Scientist: The surface this nanobody covers lies on an archaeal TRASH domain-containing protein, and is mostly loops with a short stretch of helix. Both chains are numbered sequentially, without an antibody numbering scheme.

The target is: MKRNYDGCALCDATWGDYWREVEGERMFFCCSICADAFENMVKRVKKETGWGKIDSISIEGNYSRGRDCVATNGKEKVEFFFRHEDGIITEFRVKNQGTKPVP

The starting nanobody is: QVQLQESGGGLVQAGGSLRLSCTTSGLTSNIIELSWFRQAPGEEREFVGAINAFNGKTDYADSVKGRFTISRDNAKNTFYLQMNSLKTEDTAVYYCAAIVFHRYGYGRFYDYWGQGTQVTVSS

Predicted starting complex, target first:
């Protein structure tokens, strides 16, 4: 998975120095909470879709409302919503899943 | 460790406008997100909108999108909710909130809330 930005992969905070390997990519997180939430979200996507890997995830929304996301594996996409509290997934809903490449 | 104080609520006619302010104090450098919620009598508290503390990106509930705007003045430690084209269903107590990262051991996120300000929209 590839995410290009100057902050935490989940909340955009620029402090901290937490790095984790996620889907073969070294990703920056501001803290263990965001790292755990992201990793747990990835695991849940794989469980729900049966995918062996994820190529990219786009994330919208925020902590207060929850996050609306699109993940791809190059051939399929899934749209989903999630929330977490202190890194533990508290809501996860698949909205749509397709077998065609994301446009 | 973060204090929030709303102001600017009141009575306004439908179609009118009102601007709410939320002043933040304390350990404000640990804020990751600022938001507005509202609660009408007998209803659950409802998300209105949020602003990211680092890049200023905003997000809104569908019910207020296009009518409400969140902005921030970092020099004054204040963020705002500009409410336009108000409807009677916008009547509620409006709360500002902050999500704050506290570094204890593994760290935790805490929610801090203001006391609320009443907005009443008359027909």
């Amino acid at each position: 998975m590839k995410r290009n930005y100057d902050g935490c992969a989940l909340c955009d905070a620029t402090w901290g120095d937490y790095w984790r390997e996620v889907e073969g990519e070294r990703m920056f997180f501001c803290c263990s909470i965001c790292a755990d939430a992201f990793e747990n979200m990835v695991k849940r996507v794989k469980k729900e879709t049966g995918w062996g890997k994820i190529d990219s995830i786009s994330i919208e929304g925020n902590y207060s409302r929850g996050r609306d996301c699109v993940a791809t594996n190059g051939k399929e996409k899934v749209e989903f919503f999630f929330r977490h509290e202190d890194g533990i997934i508290t809501e996860f809903r698949v909205k749509n899943q397709g077998t065609k490449p994301v446009p | 460790q973060v204090q929030l104080q709303e102001s600017g609520g009141g009575l306004v006619q439908a179609g009118g406008s009102l601007r709410l302010s939320c002043t933040t104090s304390g350990l404000t450098s640990n804020i990751i997100e600022l938001s507005w919620f509202r609660q009408a009598p007998g209803e659950e508290r409802e998300f209105v909108g949020a602003i990211n503390a680092f890049n200023g990106k905003t997000d809104y509930a569908d019910s207020v999108k296009g009518r409400f705007t969140i902005s921030r003045d970092n020099a004054k430690n204040t963020f705002y909710l500009q409410m336009n084209s108000l409807k009677t269903e916008d009547t509620a107590v409006y709360y500002c909130a902050a999500i704050v990262f506290h570094r204890y051991g593994y760290g935790r996120f805490y929610d801090y809330w203001g006391q609320g300000t009443q907005v009443t929209v008359s027909s």

Colleague: The site takes in the target's loop from C11 to W15, the stretch from C31 into the helix at S32 and I33, the loop from N62 to R65, and D86. Every structure and outcome here is computed, with no experimental measurement behind it. Each candidate is compared with the parent, the best design so far.

Scientist: Is the nanobody a worse binder after E33->T?

Colleague: Yes, it is predicted to bind far worse. The binder's E33, in CDR1, lies against the target's N62 and Y63 and hydrogen bonds to S64 and the backbone of Y63 and S64. Threonine is probably too short to replace it, though the candidate has no reliable pose to inspect.

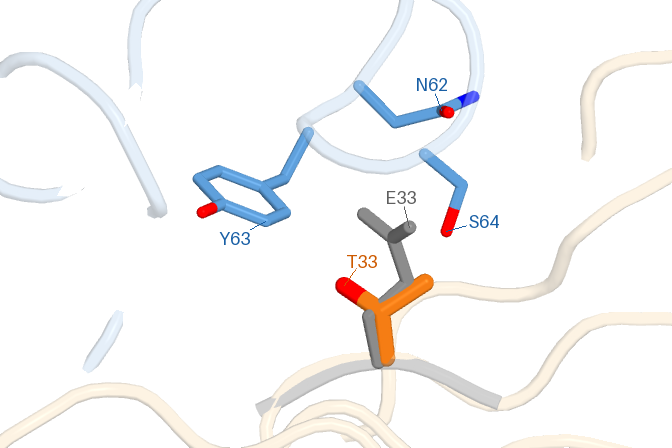
E33->T laid onto the parent's pose near N62, Y63 and S64, with the old side chain gray, the new one orange and target residues blue. Here and below, any dashes link polar atoms that lie close in one sampled model; the discussion ignores those that don't recur across predictions.

Scientist: Is I31->T/E33->H/N55->H/F109->V bad news for binding?

Colleague: Yes, predicted binding suffers badly, and no dependable pose emerges. Binder I31 only grazes target W15, but the other mutations replace E33, the N55 that hydrogen bonds to target D12, and the F109 ring resting on target C31, I33 and Y63. The blame can't be divided.

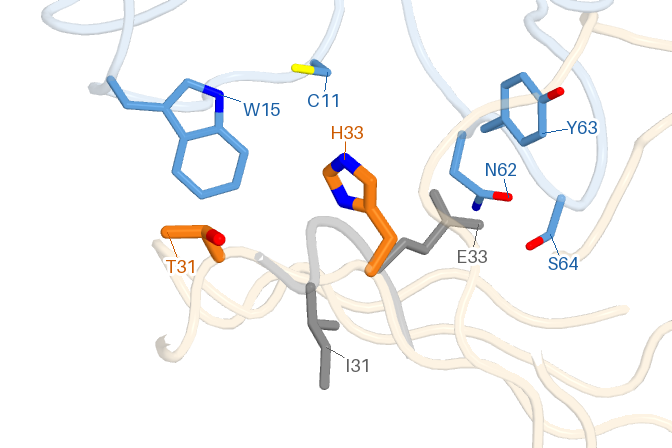
E33->H and I31->T laid onto the parent's pose, with target C11, W15, N62, Y63 and S64.

Scientist: What happens if we go with R103->H?

Colleague: Predicted binding is roughly unchanged, so the parent stays. In CDR3, arginine hydrogen bonds to target Y18, whereas histidine finds no lasting partner. Binder S35 gains a bond to target S64, so the Y18 bond may be either dispensable or compensated for.

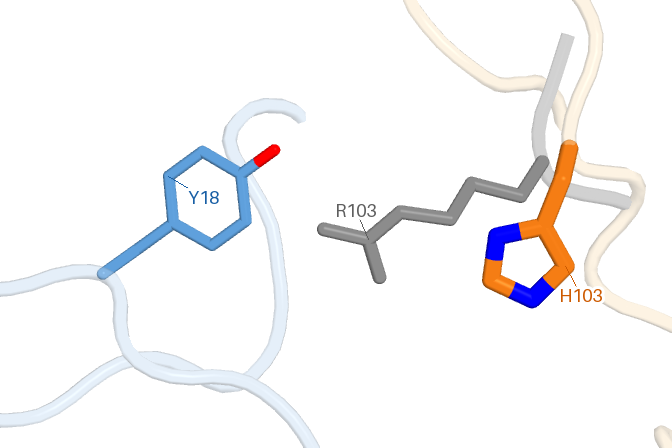
R103->H with target Y18.

Scientist: Would N52->K/G107->S tighten or loosen the grip?

Colleague: Loosen it greatly, the predictions say, leaving the pose uncertain. Binder N52, in CDR2, hydrogen bonds to the backbone of target C11, while G107 just brushes target I33. A long, charged lysine may not fit where the small amide does, but serine could contribute too.

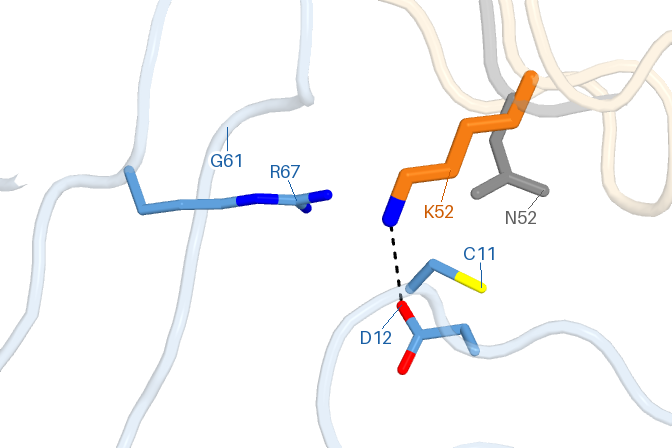
N52->K with target C11, D12, G61 and R67.

Scientist: Do we get a worse binder with Y104->H/Y106->G?

Colleague: No, it is predicted to bind better, and becomes the parent. Neither residue at CDR3 position 104 holds a steady contact. At 106, the ring's packing on target S32 goes, but the backbone hydrogen bond to S32 survives. Glycine may let the loop settle more comfortably, though the contacts don't explain the gain or say which mutation provides it.

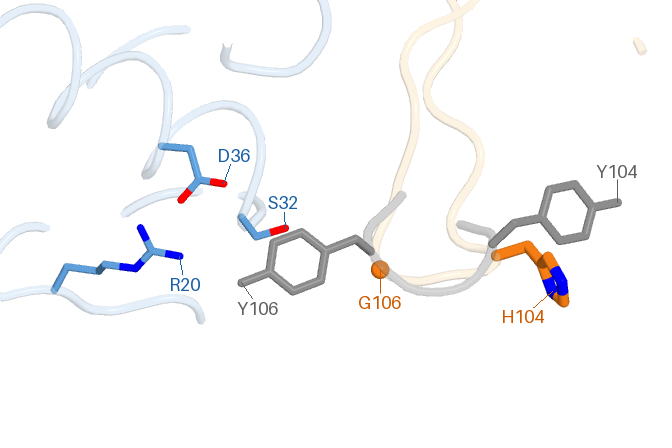
Y106->G and Y104->H with target R20, S32 and D36.

Scientist: And is S35->N bad news?

Colleague: Yes, computed binding suffers. Binder S35 hardly reaches target S64, and asparagine makes a hydrogen bond to it. But the binder's framework residues F37 and F47 lose their packing on S64, and its I32 comes off target W15. The larger side chain seems to gain its bond by disturbing the surrounding fit.

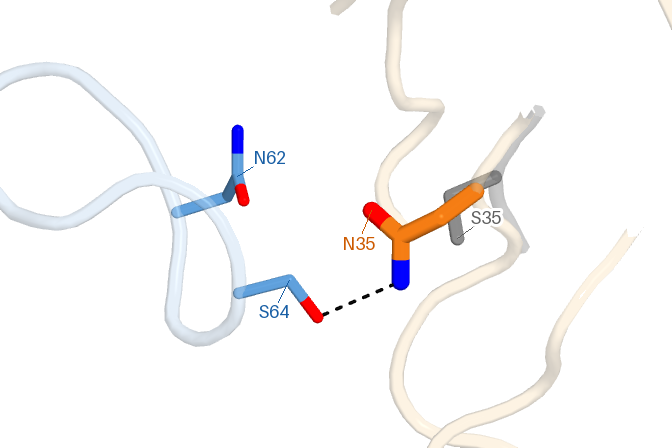
S35->N with target N62 and S64.

Scientist: Where does N30->T/R103->L/R108->K/F109->L leave binding?

Colleague: Weaker, by prediction. Binder positions 30 and 103 lose glancing contacts with target W15, while K108 lies against target D86 as arginine does. L109 still packs on target I33 and Y63, but misses C31 and C34, which phenylalanine covers in the parent. The binder's N52 and F54 also lose contact with target D12. The missing ring is a plausible cause, but isn't isolated.

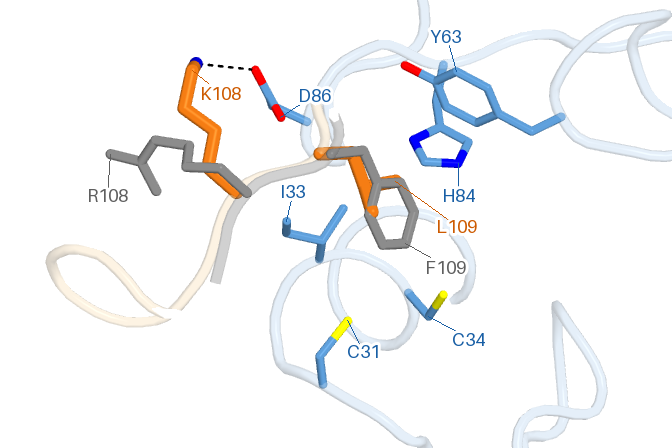
F109->L and R108->K with target C31, I33, C34, Y63, H84 and D86.

Scientist: Does F54->L tighten or loosen the hold?

Colleague: It is expected to loosen it. The binder's F54, in CDR2, spreads across target D12, A13 and W15. Leucine keeps A13 and W15 but loses D12, suggesting that hydrophobicity alone isn't enough and the flat ring's coverage matters.

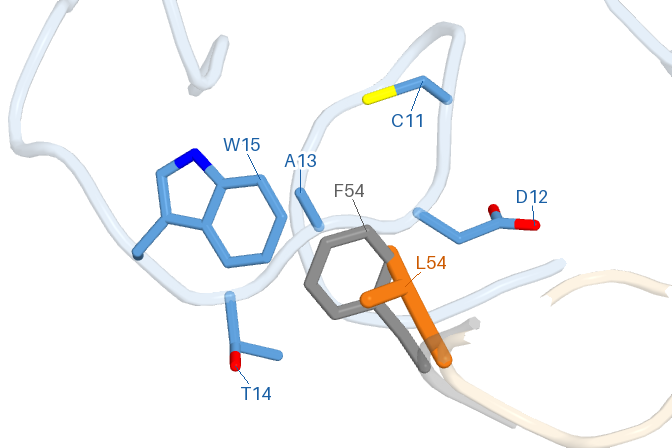
F54->L with the target loop from C11 to W15.

Scientist: Is binding worse after I99->P?

Colleague: Yes, it is worse in the model. Both residues at this CDR3 position pack on target Y63, but with proline the binder's F109 loses its own contact with Y63. Proline restricts the backbone and lacks an amide hydrogen, so it may alter how the loop presents F109.

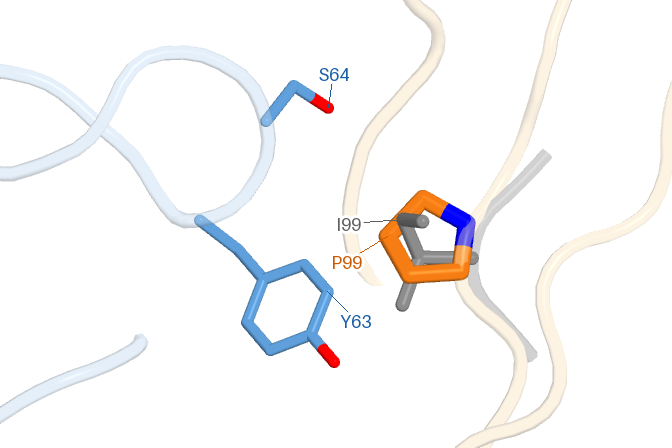
I99->P with target Y63 and S64.

Scientist: Plainly, is I32->M bad news?

Colleague: No, good news: predicted binding rises, and this is the new parent. Isoleucine at this CDR1 position packs on target W15, and methionine keeps that while also reaching target C11. Its longer, unbranched chain probably fills nonpolar space that isoleucine leaves open.

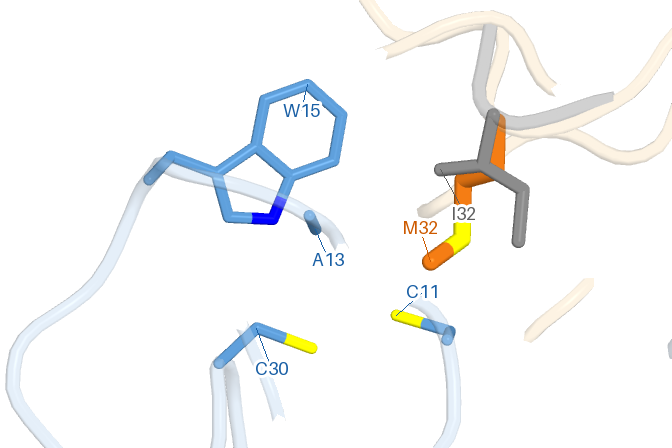
I32->M with target C11, A13, W15 and C30.

Scientist: What happens to binding with K57->E?

Colleague: It is predicted to weaken. The binder's K57, in CDR2, has no steady partner in this parent, but glutamate puts a negative charge near target D12. Repulsion is the likely cost, so even a residue without contacts can't necessarily take any charge.

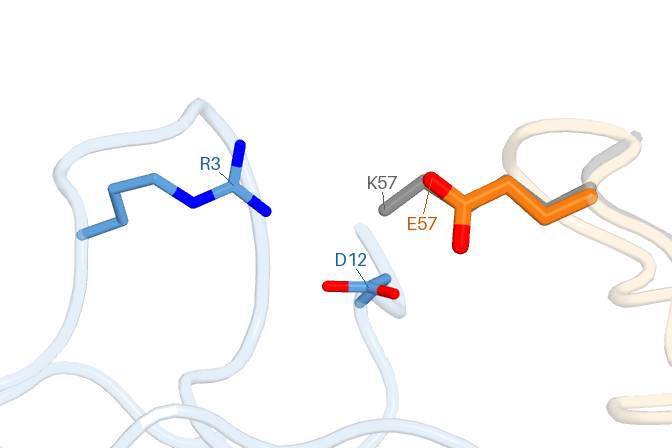
K57->E with target R3 and D12.

Scientist: Would E33->Y/F109->W make the grip tighter or looser?

Colleague: Far looser, computationally, with no trustworthy pose. The binder gives up E33's hydrogen bonds to target Y63 and S64, and enlarges a ring already nestled among target C31, I33, C34, Y63 and H84. Losing glutamate could be sufficient, so this says little about tryptophan alone.

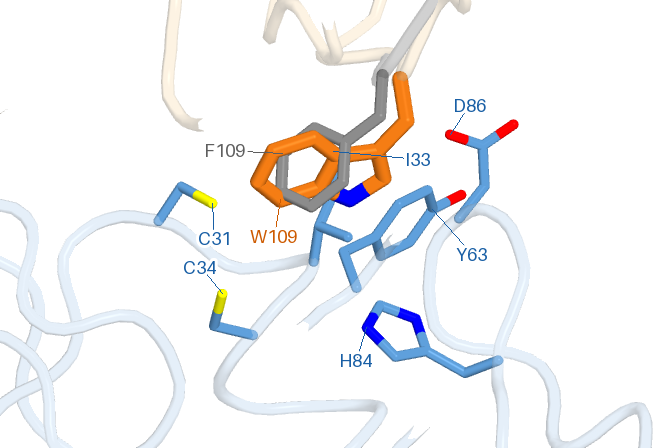
F109->W laid onto the parent's pose, with target C31, I33, C34, Y63, H84 and D86.

Scientist: Does N30->F/N52->T make a worse binder than the parent?

Colleague: Yes, predicted binding is worse. Binder F30 loses asparagine's faint contact with target W15, and T52 loses the hydrogen bonds to target D12 and the C11 backbone. The binder's M32, N55 and F109 also let go of target C11, D12 and C34, respectively. N52 may help seat its neighbors, although position 30 changes too.

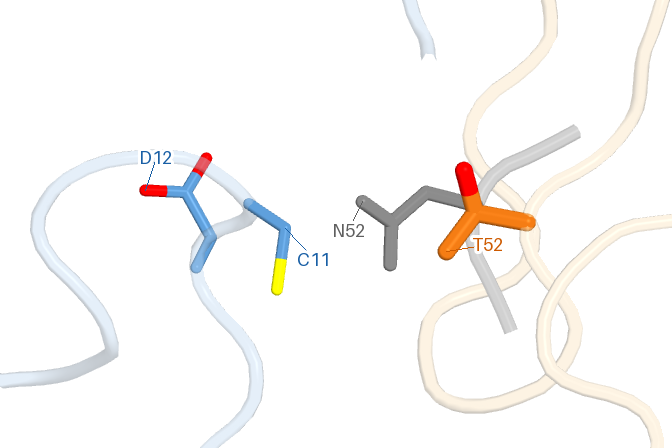
N52->T with target C11 and D12.

Scientist: Is I99->V/G107->E/R108->H/D111->K bad news for binding?

Colleague: No, computed binding improves, and all these CDR3 mutations carry forward into the new parent. Where glycine only skims target I33, E107 packs on it and hydrogen bonds to target S32, including its backbone. H108 trades a salt bridge with target D86 for a hydrogen bond, V99 stays on target Y63, and position 111 remains marginal. Binder N52 loses its bond to target D12. The new E107 contacts are an appealing explanation, but the credit belongs to the set.

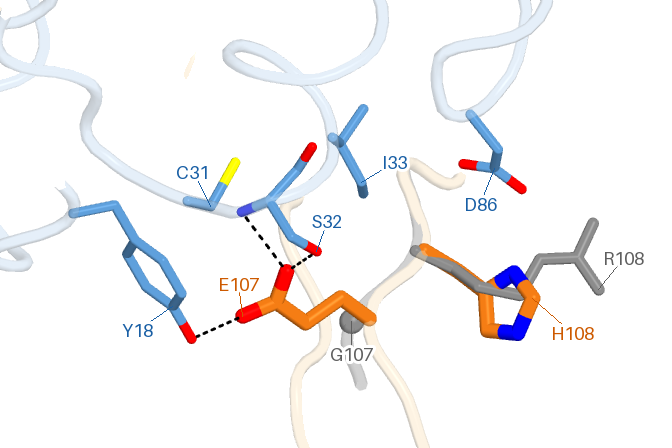
G107->E and R108->H with target Y18, C31, S32, I33 and D86.

Scientist: What if we go with I31->Y/E33->L/F54->Y/K111->Q?

Colleague: Predicted binding gets much weaker, and the pose shifts. Binder L33 packs on target N62 and S64, but can't make glutamate's hydrogen bonds. Y31 gains packing on target W15, Y54 retains only W15, and Q111 stays peripheral. The binder's M32 leaves target C11 and W15, and N52 loses the C11 backbone. Nonpolar contact seems a poor replacement for the polar anchor, though the other mutations may share the blame.

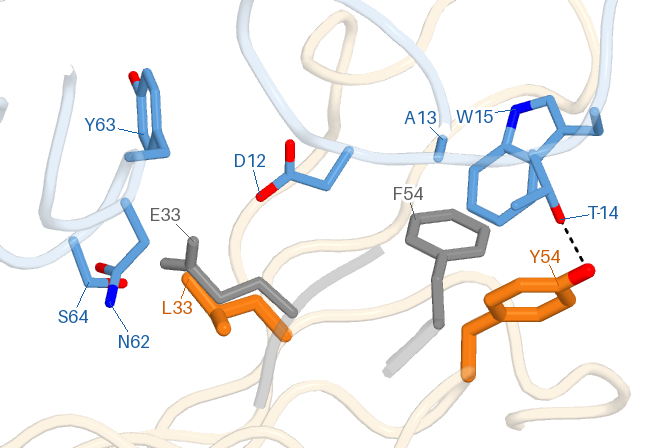
F54->Y and E33->L with target D12 to W15 and N62 to S64.

Scientist: Would S29->E/F54->M tighten or loosen things?

Colleague: Loosen them, according to the prediction. Binder E29 loses serine's slight contact with target W15. Like leucine, M54 keeps target A13 and W15 but misses D12, and binder N55 loses its D12 bond too. That fits a preference for phenylalanine, without clearing E29.

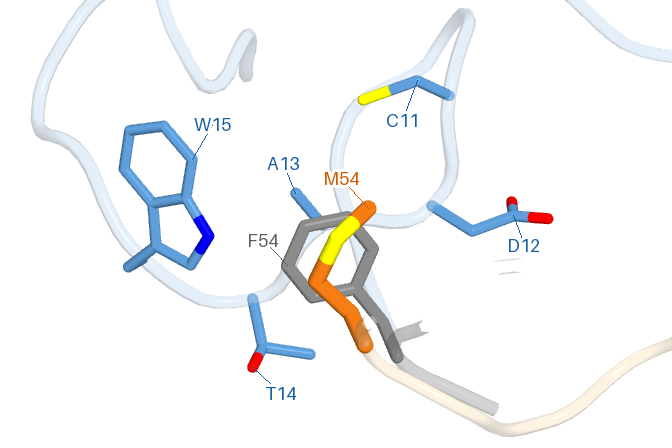
F54->M with the target loop from C11 to W15.

Scientist: Is it a worse binder after M32->V/E33->Q/F54->V/K57->W?

Colleague: Yes, far worse by prediction, and its placement is unresolved. The binder's M32 and F54 shrink where they cover the target's C11 to W15 loop, E33 loses its charge, and K57 gives up the salt bridge it makes with target E60 in this parent. Any of these could matter.

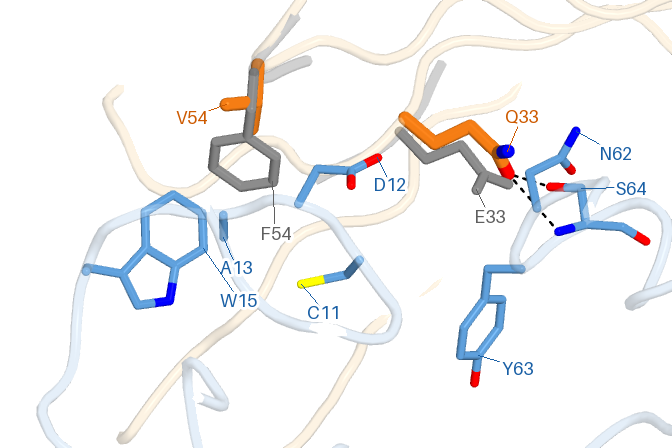
E33->Q and F54->V with target C11, D12, A13, W15 and N62 to S64.

Scientist: Is N52->Y bad news, then?

Colleague: Yes, modelled binding suffers greatly. Tyrosine abandons the bond to the target's C11 backbone, instead bonding to the G61 backbone and packing on N62. Meanwhile binder F47 loses target S64, and binder N55 loses target D12. Together with the lysine and threonine candidates, this suggests the spot needs asparagine's particular size and bonding geometry.

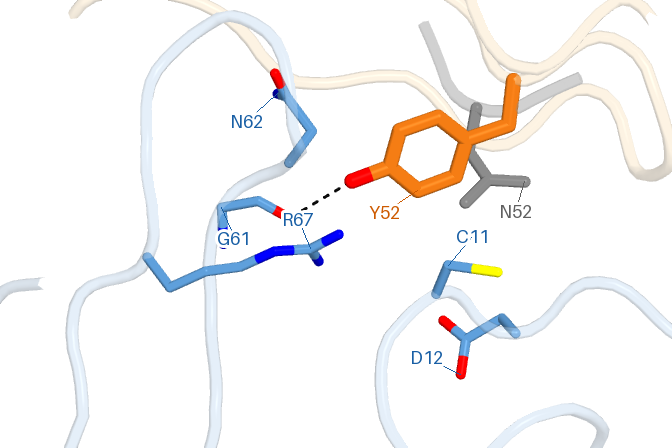
N52->Y with target C11, D12, G61, N62 and R67.

Scientist: What does N30->S/S35->T/F54->Y/R103->W do to binding?

Colleague: It weakens it sharply in the predictions. Binder T35 packs on and hydrogen bonds to target S64, and Y54 adds a bond to target W15 but loses D12. Positions 30 and 103 lose their light touch on W15. Binder M32 also comes off W15, and F47 off S64. As with S35->N, new bonds may come at the expense of packing, though no mutation is isolated here.

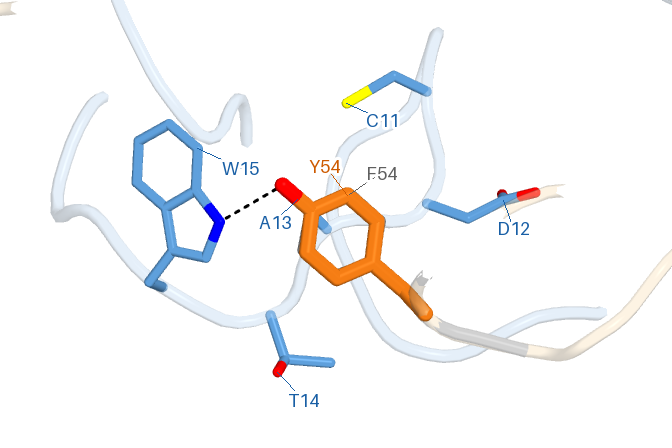
F54->Y with the target loop from C11 to W15.

Scientist: Which design is best overall?

Colleague: The one carrying I32->M/I99->V/Y104->H/Y106->G/G107->E/R108->H/D111->K. It is predicted to bind far better than the start, with a confidently modelled interface.

Its sequence is: QVQLQESGGGLVQAGGSLRLSCTTSGLTSNIMELSWFRQAPGEEREFVGAINAFNGKTDYADSVKGRFTISRDNAKNTFYLQMNSLKTEDTAVYYCAAVVFHRHGGEHFYKYWGQGTQVTVSS

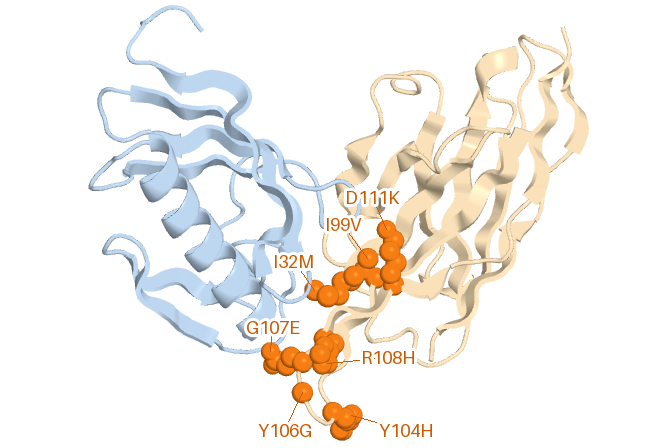
The whole final complex, with the target pale blue, the binder pale orange and side chains that differ from the start as orange spheres.

Scientist: So what does this target want from a binder?

Colleague: The predictions favor precise polar anchors surrounded by close packing. On the binder, that means glutamate at 33 for the target's Y63 and S64, and asparagine at 52 for the C11 backbone. Methionine at 32 and phenylalanine at 54 cover the target's C11 to W15 loop, with N55 bonding to D12. The binder's F37, F47 and D59 hold the target's N62 to R65 loop.

In CDR3, the favored design puts the F101 and F109 rings against the target's C31 and I33, and a small branched side chain at 99 against Y63. Its E107 and H108 bond to target S32 and D86, though their individual value is unknown.

The predictions argue against replacing the binder's E33, N52 or F54, enlarging S35, putting proline at 99, or placing a negative charge at 57 near target D12. They also discourage gaining a hydrogen bond at the expense of the packing around it.